# Reading a minibinder's interface with a DUF4411 protein

Our target is a DUF4411 family protein from an unclassified Massilia. Nothing here has been assayed: the structures and all effects on binding are a model's predictions.

Target sequence: MLVFDTSSIIYAWDNYPQDQFPTLWNWLAQELNASRICLSEVVSTEVLGVSPECSHWLHSLTVSYLPINDAVLQEALRLKALLQIGAHYQGGVGENDLLVIATAKQHNAELITNEAVQRTLPKLRANYKIPAVCDLPTVEVDCCSFLDFMRRSKVVFG

Starting binder: MSKEGKTWEERWRELRRRLRKQDLRNNFDDVQEIFEHISEVYEEIEESEDPEKLRELYKELLDDIKNLEKQVKGFRLFLEEVKSE

The two are predicted to dock like this:
């Protein structure tokens, strides 16, 4: 099971237009309809805010939206405390990112994200972006970029 | 789906409300730490006569000021939410 965040979906939408990459999008539709790729409930709202067109396309599919249940909420709170981030903190992951990471952890899913990999970790954990948070020993969520995911698939689009 | 008709957003907000003092402390600590770093950079600027190092220190100070603006904005938004409840 793979979980995409908003950054990975929007990266794909913006860089691989459907009319120029129909085979890629047909394949992604199959993966979404088969629940091999899933989304958190919070991602649905975020995509709508960024790209109504992308949101409309997702709603034409039978996407599995993983619920933000009590276990996800409690894990997100644990991550918030671990990172020592305040309300509306803007140096690293936001609260929605915590919910997405928590969702991936609950389902033992790999998280596909285009948030920056920090080759030199920031001094403060509050400034960690999604890949750095996922790599923490008490988190341990596998993650990679959309492009790395696409390369790993070895599917020929064209 | 919410039990008892509450959305996950409402449940998240309720949980966050119980953490207000903790959030306040964290937002305050973030601003304080940035300001301490600004003070350190400022002292290095006063002590340096190396043009290359000064160029680097002014860039660092600008980045710190930009970061401070972001965190103060986040802190204000938090306090506005608290006030509106």
């Amino acid at each position: 099971m793979l979980v995409f965040d908003t950054s990975s979906i929007i990266y794909a939408w913006d860089n691989y237009p459907q009319d120029q990459f129909p085979t890629l999008w047909n394949w992604l539709a199959q993966e979404l309809n088969a629940s091999r790729i899933c989304l958190s409930e919070v991602v649905s709202t975020e995509v709508l805010g960024v790209s109504p067109e992308c949101s409309h396309w997702l709603h034409s599919l039978t996407v599995s939206y993983l619920p933000i249940n009590d276990a996800v909420l409690q894990e997100a709170l644990r991550l918030k405390a671990l990172l020592q981030i305040g309300a509306h903190y803007q140096g690293g992951v936001g609260e929605n990112d915590l919910l997405v990471i928590a969702t991936a952890k609950q389902h033992n899913a790999e998280l596909i994200t285009n948030e920056a990999v920090q080759r030199t970790l920031p001094k403060l954990r509050a400034n960690y972006k999604i890949p750095a948070v996922c790599d923490l020993p008490t988190v341990e969520v596998d993650c990679c970029s959309f492009l790395d995911f696409m390369r790993r698939s070895k599917v020929v689009f064209g | 789906m919410s039990k008892e008709g509450k959305t996950w957003e409402e449940r998240w907000r309720e949980l966050r409300r119980r953490l207000r003092k903790q959030d306040l402390r964290n937002n305050f600590d973030d601003v304080q730490e940035i300001f301490e770093h600004i003070s350190e950079v400022y002292e290095e600027i006063e002590e340096s006569e190396d043009p290359e190092k000064l160029r680097e220190l002014y860039k660092e100070l600008l980045d710190d000021i930009k970061n401070l603006e972001k965190q103060v904005k986040g802190f204000r938004l938090f306090l506005e939410e608290v006030k509106s409840e």

The binder is an 85-residue helical minibinder. On its first helix, Trp8, Trp12 and Leu15 cover a largely hydrophobic target patch that includes Val42, Ile68, Leu73, Leu77 and Leu99. Binder residues Arg11, Arg16 and Asp23 form salt bridges with target Asp70, Glu95 and Lys80, respectively. Both binder helices also meet the target loop around Ala87, His88 and Tyr89.

Each round makes replacements in the parent sequence, the best binder so far, and is judged against it.

## Round 1

What does Asp23Tyr/Asn26Lys do? The variant ranks far lower, and the model cannot place it reliably. Tyrosine gives up Asp23's salt bridge to target Lys80, while lysine adds positive charge where Asn26 met target Gln84. Either could be responsible.

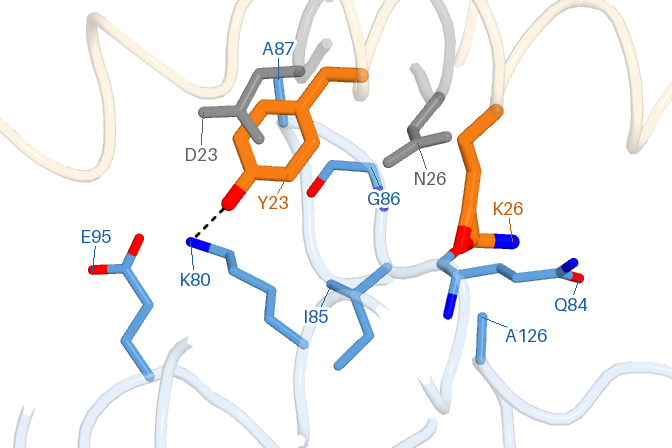
Asp23Tyr/Asn26Lys near target Lys80, Gln84 and Ala87, with old side chains gray, new ones orange and target residues blue. Dashes in these pictures mark polar contacts in a single prediction; the description keeps to bonds found in a majority of the models.

## Round 2

How does Trp12Met/Glu33Tyr/Lys70Tyr fare? It is far less likely to bind, by the model, and has no dependable pose. Binder Glu33 and Lys70 only graze the target, whereas Trp12 lies against target Leu73, Ala76, Leu77 and Leu99 and hydrogen-bonds to Glu95. Methionine lacks both the broad ring and its NH donor, making it the leading suspect.

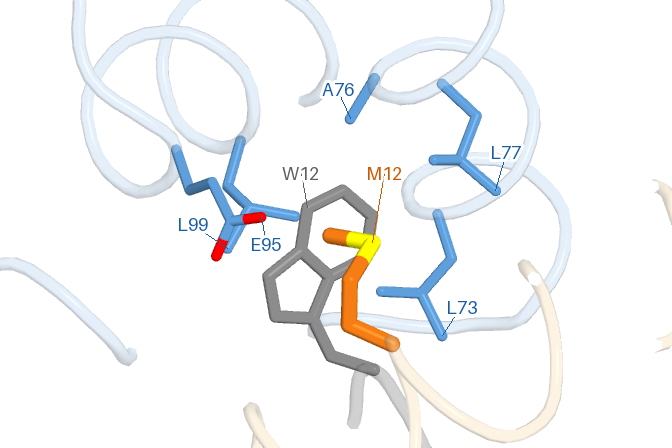
Trp12Met among target Leu73, Ala76, Leu77, Glu95 and Leu99.

## Round 3

What follows from Arg11Met/Asp23Ala? We expect sharply reduced affinity, and the binder's position becomes uncertain. Neutral side chains cannot keep the salt bridges to target Asp70 and Lys80, which plausibly help align the helix.

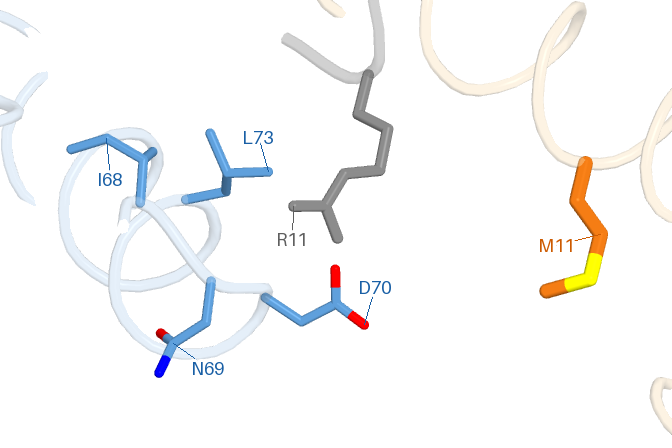
Arg11Met near target Asp70 and Leu73, with the variant laid onto the earlier design's pose.

## Round 4

And Trp8Thr/Leu15Phe? This pair ranks far lower, without a trustworthy placement. Threonine is probably too small to cover target Val42, Ile68 and Leu99 as Trp8 does, and phenylalanine may crowd Leu15's spot against target Leu73 and Leu77.

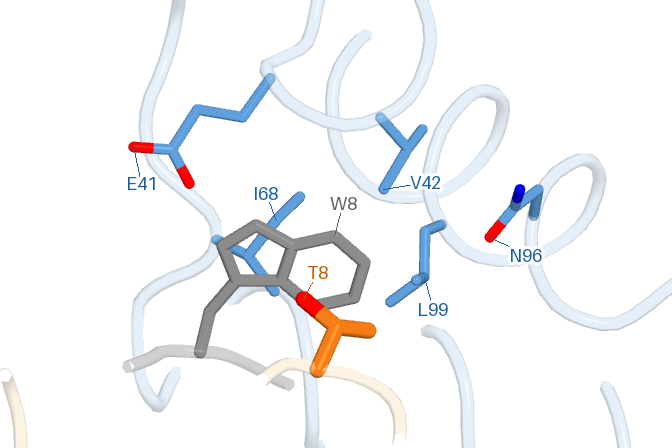
Trp8Thr beside target Val42, Ile68 and Leu99.

## Round 5

Where does Met1Pro/Trp8Pro/Lys70Asn lead? By the model, binding is much less likely, and no clear pose emerges. Binder Met1 has no lasting contact and Lys70 only a marginal one. Suspicion falls on Pro8, which removes the large ring and may also distort the helix.

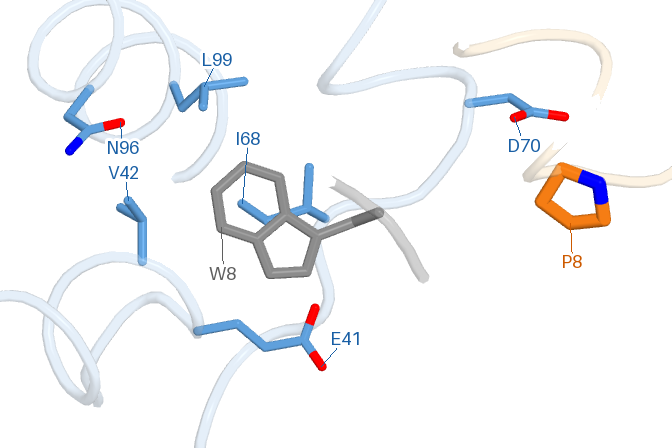
Trp8Pro near target Val42, Ile68 and Leu99, with the variant laid onto the earlier design's pose.

## Round 6

What about Asn26Ile/Asn27Asp/Asp30Asn? It is expected to enhance affinity greatly and becomes the parent sequence. Ile26 keeps the contact with target Gln84, now using a nonpolar side chain. Asn30 trades contact with target Tyr89 for a hydrogen bond to Gln84's backbone, plausibly because an amide can donate where a carboxylate cannot. Asp27, however, loses the hydrogen bond to target Ala87's backbone.

Elsewhere, binder Leu19 reaches target Leu77, and binder Asn67 meets target Leu124 and hydrogen-bonds to Asn127. The binder may be seated better overall, but we cannot credit any one replacement.

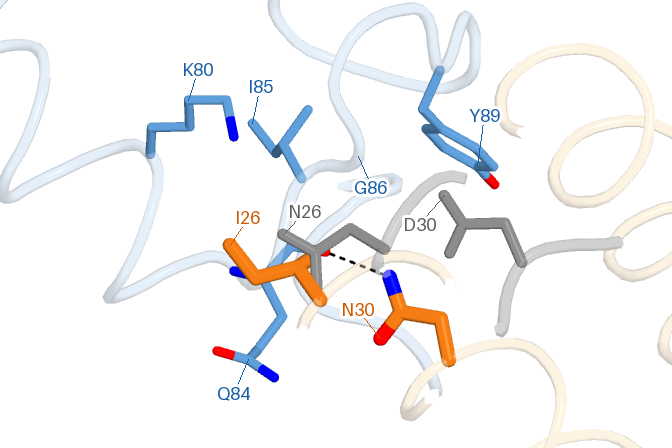
Asn26Ile and Asp30Asn near target Gln84, Gly86 and Tyr89.

## Round 7

What happens with Ile26Leu/Lys70Leu/Leu77Tyr? It ranks about level, so the parent sequence stays. The new side chains keep their predecessors' target partners, Gln84, Tyr89 and His88, respectively. These positions appear to allow some variety.

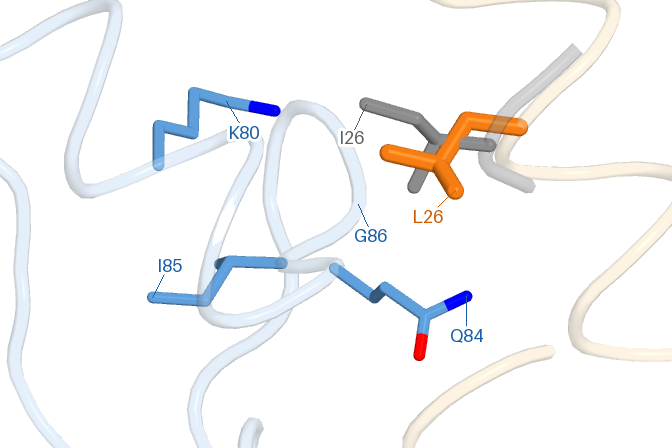
Ile26Leu beside target Gln84, Ile85 and Gly86.

## Round 8

How does Glu9Arg/Asp64Ser/Gln71His compare? It ranks lower. His71 stays against target Tyr89 and adds a hydrogen bond to Asn127, while Arg9 only brushes target Thr45. But Ser64 forfeits the salt bridge that Asp64 makes with target Lys123 in the parent sequence, and binder Asn67 leaves target Leu124. Those losses may outweigh the gains.

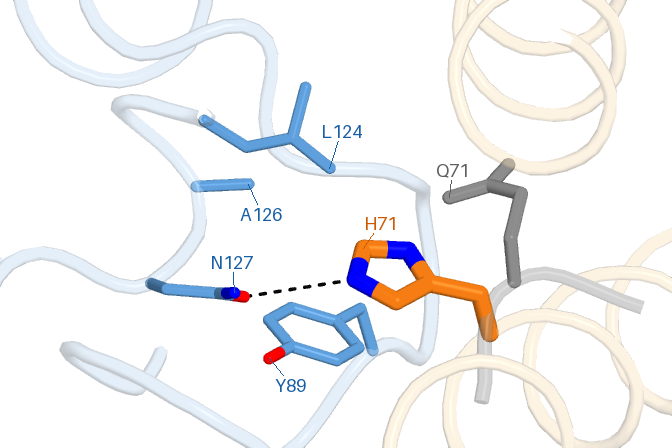
Gln71His near target Tyr89, Leu124 and Asn127.

## Round 9

What would you predict for Leu19Tyr/Gly74His? The model finds it less likely to bind. Tyr19 still touches target Leu77. Where glycine hardly made contact, His74 lies against target His88 and Tyr89 and hydrogen-bonds to His88's backbone. Yet binder Asn67 loses target Leu124 and Asn127, so the added bulk may shift the second helix.

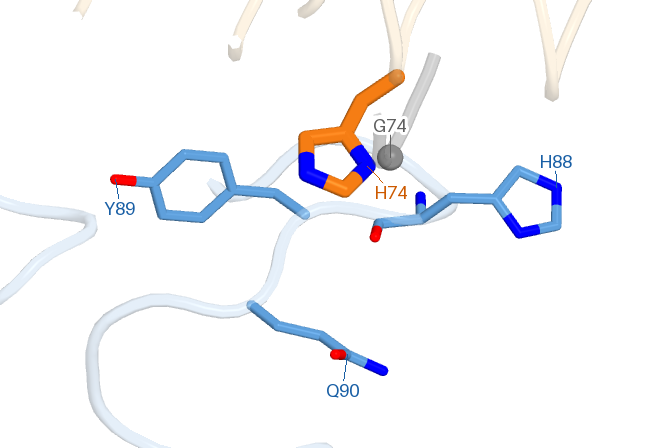
Gly74His beside target His88, Tyr89 and Gln90.

## Round 10

What comes of Leu15Ile/Arg16Tyr/Glu81Asn? This set is expected to reduce affinity. Tyr16 removes an awkward positive charge near target Lys80, but also the salt bridge to Glu95. Ile15 keeps target Leu77 while losing Leu73, and Asn81 drops the hydrogen bond to target His88. Relieving the repulsion apparently does not cover these costs.

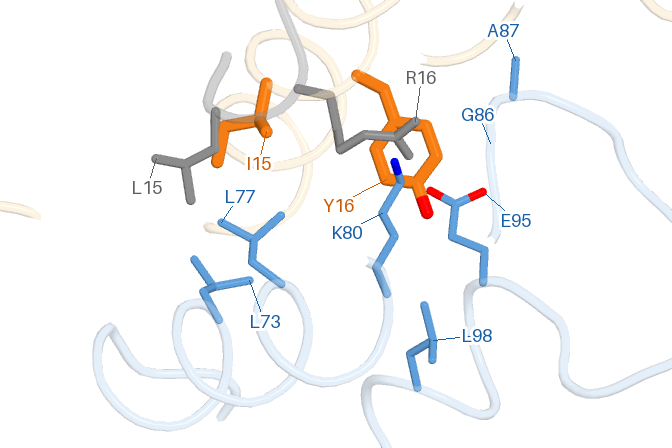
Arg16Tyr and Leu15Ile near target Leu73, Leu77, Lys80 and Glu95.

## Round 11

Where does Trp12Phe/Leu19Met/Lys70Tyr land? It ranks far below the parent sequence. Met19 and Tyr70 preserve contacts with target Leu77 and Tyr89. Phe12 still sits among the target's leucines, but loses Ala76 and cannot hydrogen-bond to Glu95. As in round 2, this suggests a need for tryptophan, although both variants also carry Lys70Tyr.

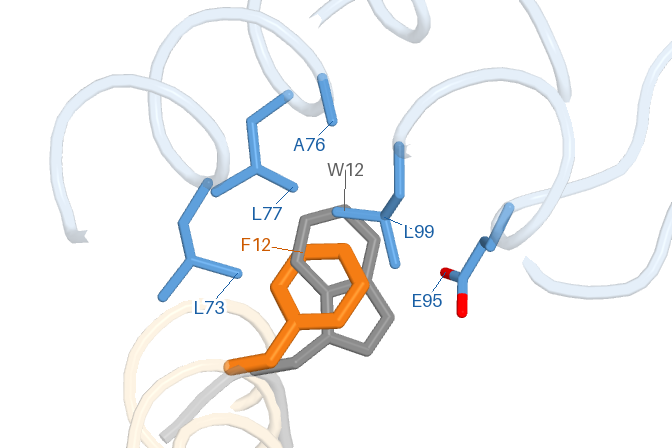
Trp12Phe among target Leu73, Ala76, Leu77, Glu95 and Leu99.

## Round 12

And Trp8Leu/Asp64Trp/Glu81Gln? Binding becomes far less likely, by the model. Leu8 retains target Ile68 but loses Glu41, Val42 and Leu99. Trp64 rests against target Lys123 and Leu124 at the price of a salt bridge. Gln81 keeps the hydrogen bond to target His88, so the other replacements are likelier causes.

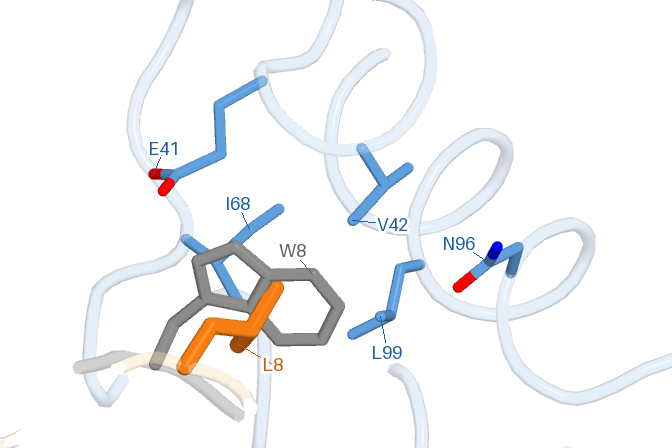
Trp8Leu near target Glu41, Val42, Ile68 and Leu99.

## Round 13

What does Asp27Thr/His37Asp bring? It ranks higher and is carried forward as the parent sequence. Thr27, whose hydroxyl can act as a donor, restores the hydrogen bond to target Ala87's backbone. Asp37 turns histidine's glancing contact with target Lys123 into a salt bridge. Binder Trp12 also regains target Leu99, and Ile26 reaches target Gly86. Both replacements plausibly contribute.

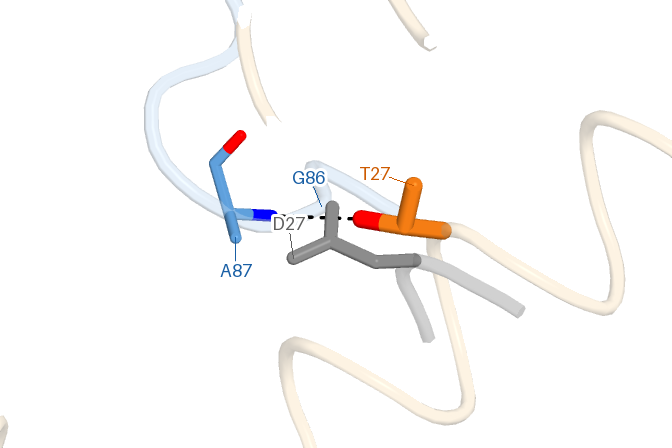
Asp27Thr beside target Gly86 and Ala87.

## Round 14

How about Trp8Phe/Gln22Ile/Asp23Arg? We expect a large reduction in affinity, and the model settles on no reliable pose. Phenylalanine cannot make the hydrogen bond that Trp8 now forms with target Glu41, and Arg23 would turn attraction to target Lys80 into repulsion. Binder Gln22 only skims target Ala81, so its loss probably matters less.

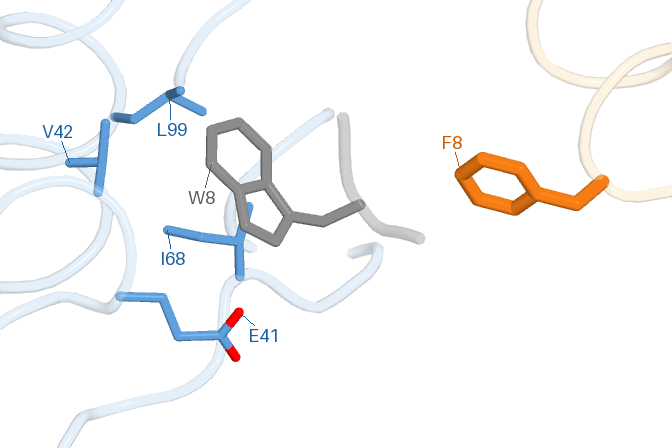
Trp8Phe near target Glu41, Val42, Ile68 and Leu99, with the variant laid onto the earlier design's pose.

## Round 15

What is the effect of Phe75Val/Leu77Met/Glu81Asp? The rank is essentially unchanged, and the parent sequence stays. Val75 remains marginal to target Ala87, Met77 still lies against target His88, and Asp81 keeps the hydrogen bond to that histidine. Preserved contacts fit the even result.

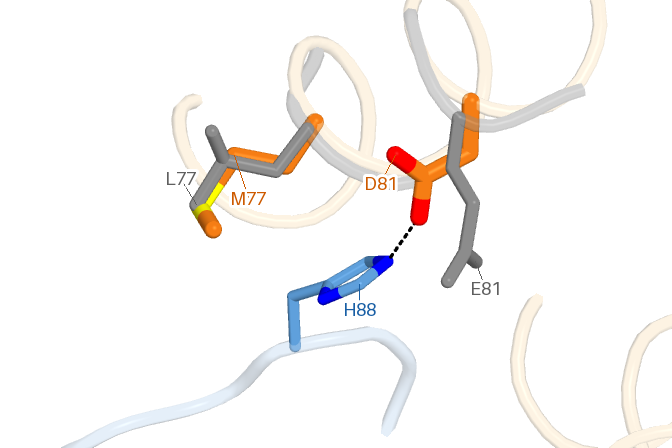
Leu77Met and Glu81Asp beside target His88.

## What does this target want?

The best design comes from round 13 and carries Asn26Ile/Asn27Thr/Asp30Asn/His37Asp relative to the start. It ranks far higher than the starting binder, with a confidently predicted interface.

Final binder: MSKEGKTWEERWRELRRRLRKQDLRITFDNVQEIFEDISEVYEEIEESEDPEKLRELYKELLDDIKNLEKQVKGFRLFLEEVKSE

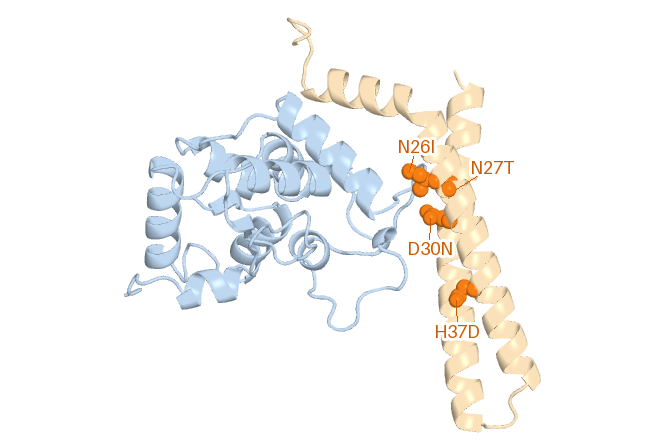
The final complex, with the target pale blue, the binder pale orange and side chains that differ from the start as orange spheres.

Because replacements always came in groups, lessons about single positions are inferences. The predictions favor tryptophans at binder positions 8 and 12, covering the hydrophobic patch and hydrogen-bonding to target Glu41 and Glu95, with Leu15 and Leu19 alongside. They favor complementary charges: binder Arg11 and Arg16 facing target Asp70 and Glu95, binder Asp23 facing target Lys80, and binder Asp37, Glu60 and Asp64 around target Lys123.

Along the target loop, they favor an aliphatic side chain at binder position 26 and neutral hydrogen-bond donors at 27 and 30. On the second helix, they favor keeping Asn67 against target Leu124 and Asn127, and a hydrogen-bonding partner for target His88 at position 81, while position 77 seems tolerant.

The predictions argue against shrinking either tryptophan, surrendering salt bridges, or adding bulk at binder positions 19 and 74 together.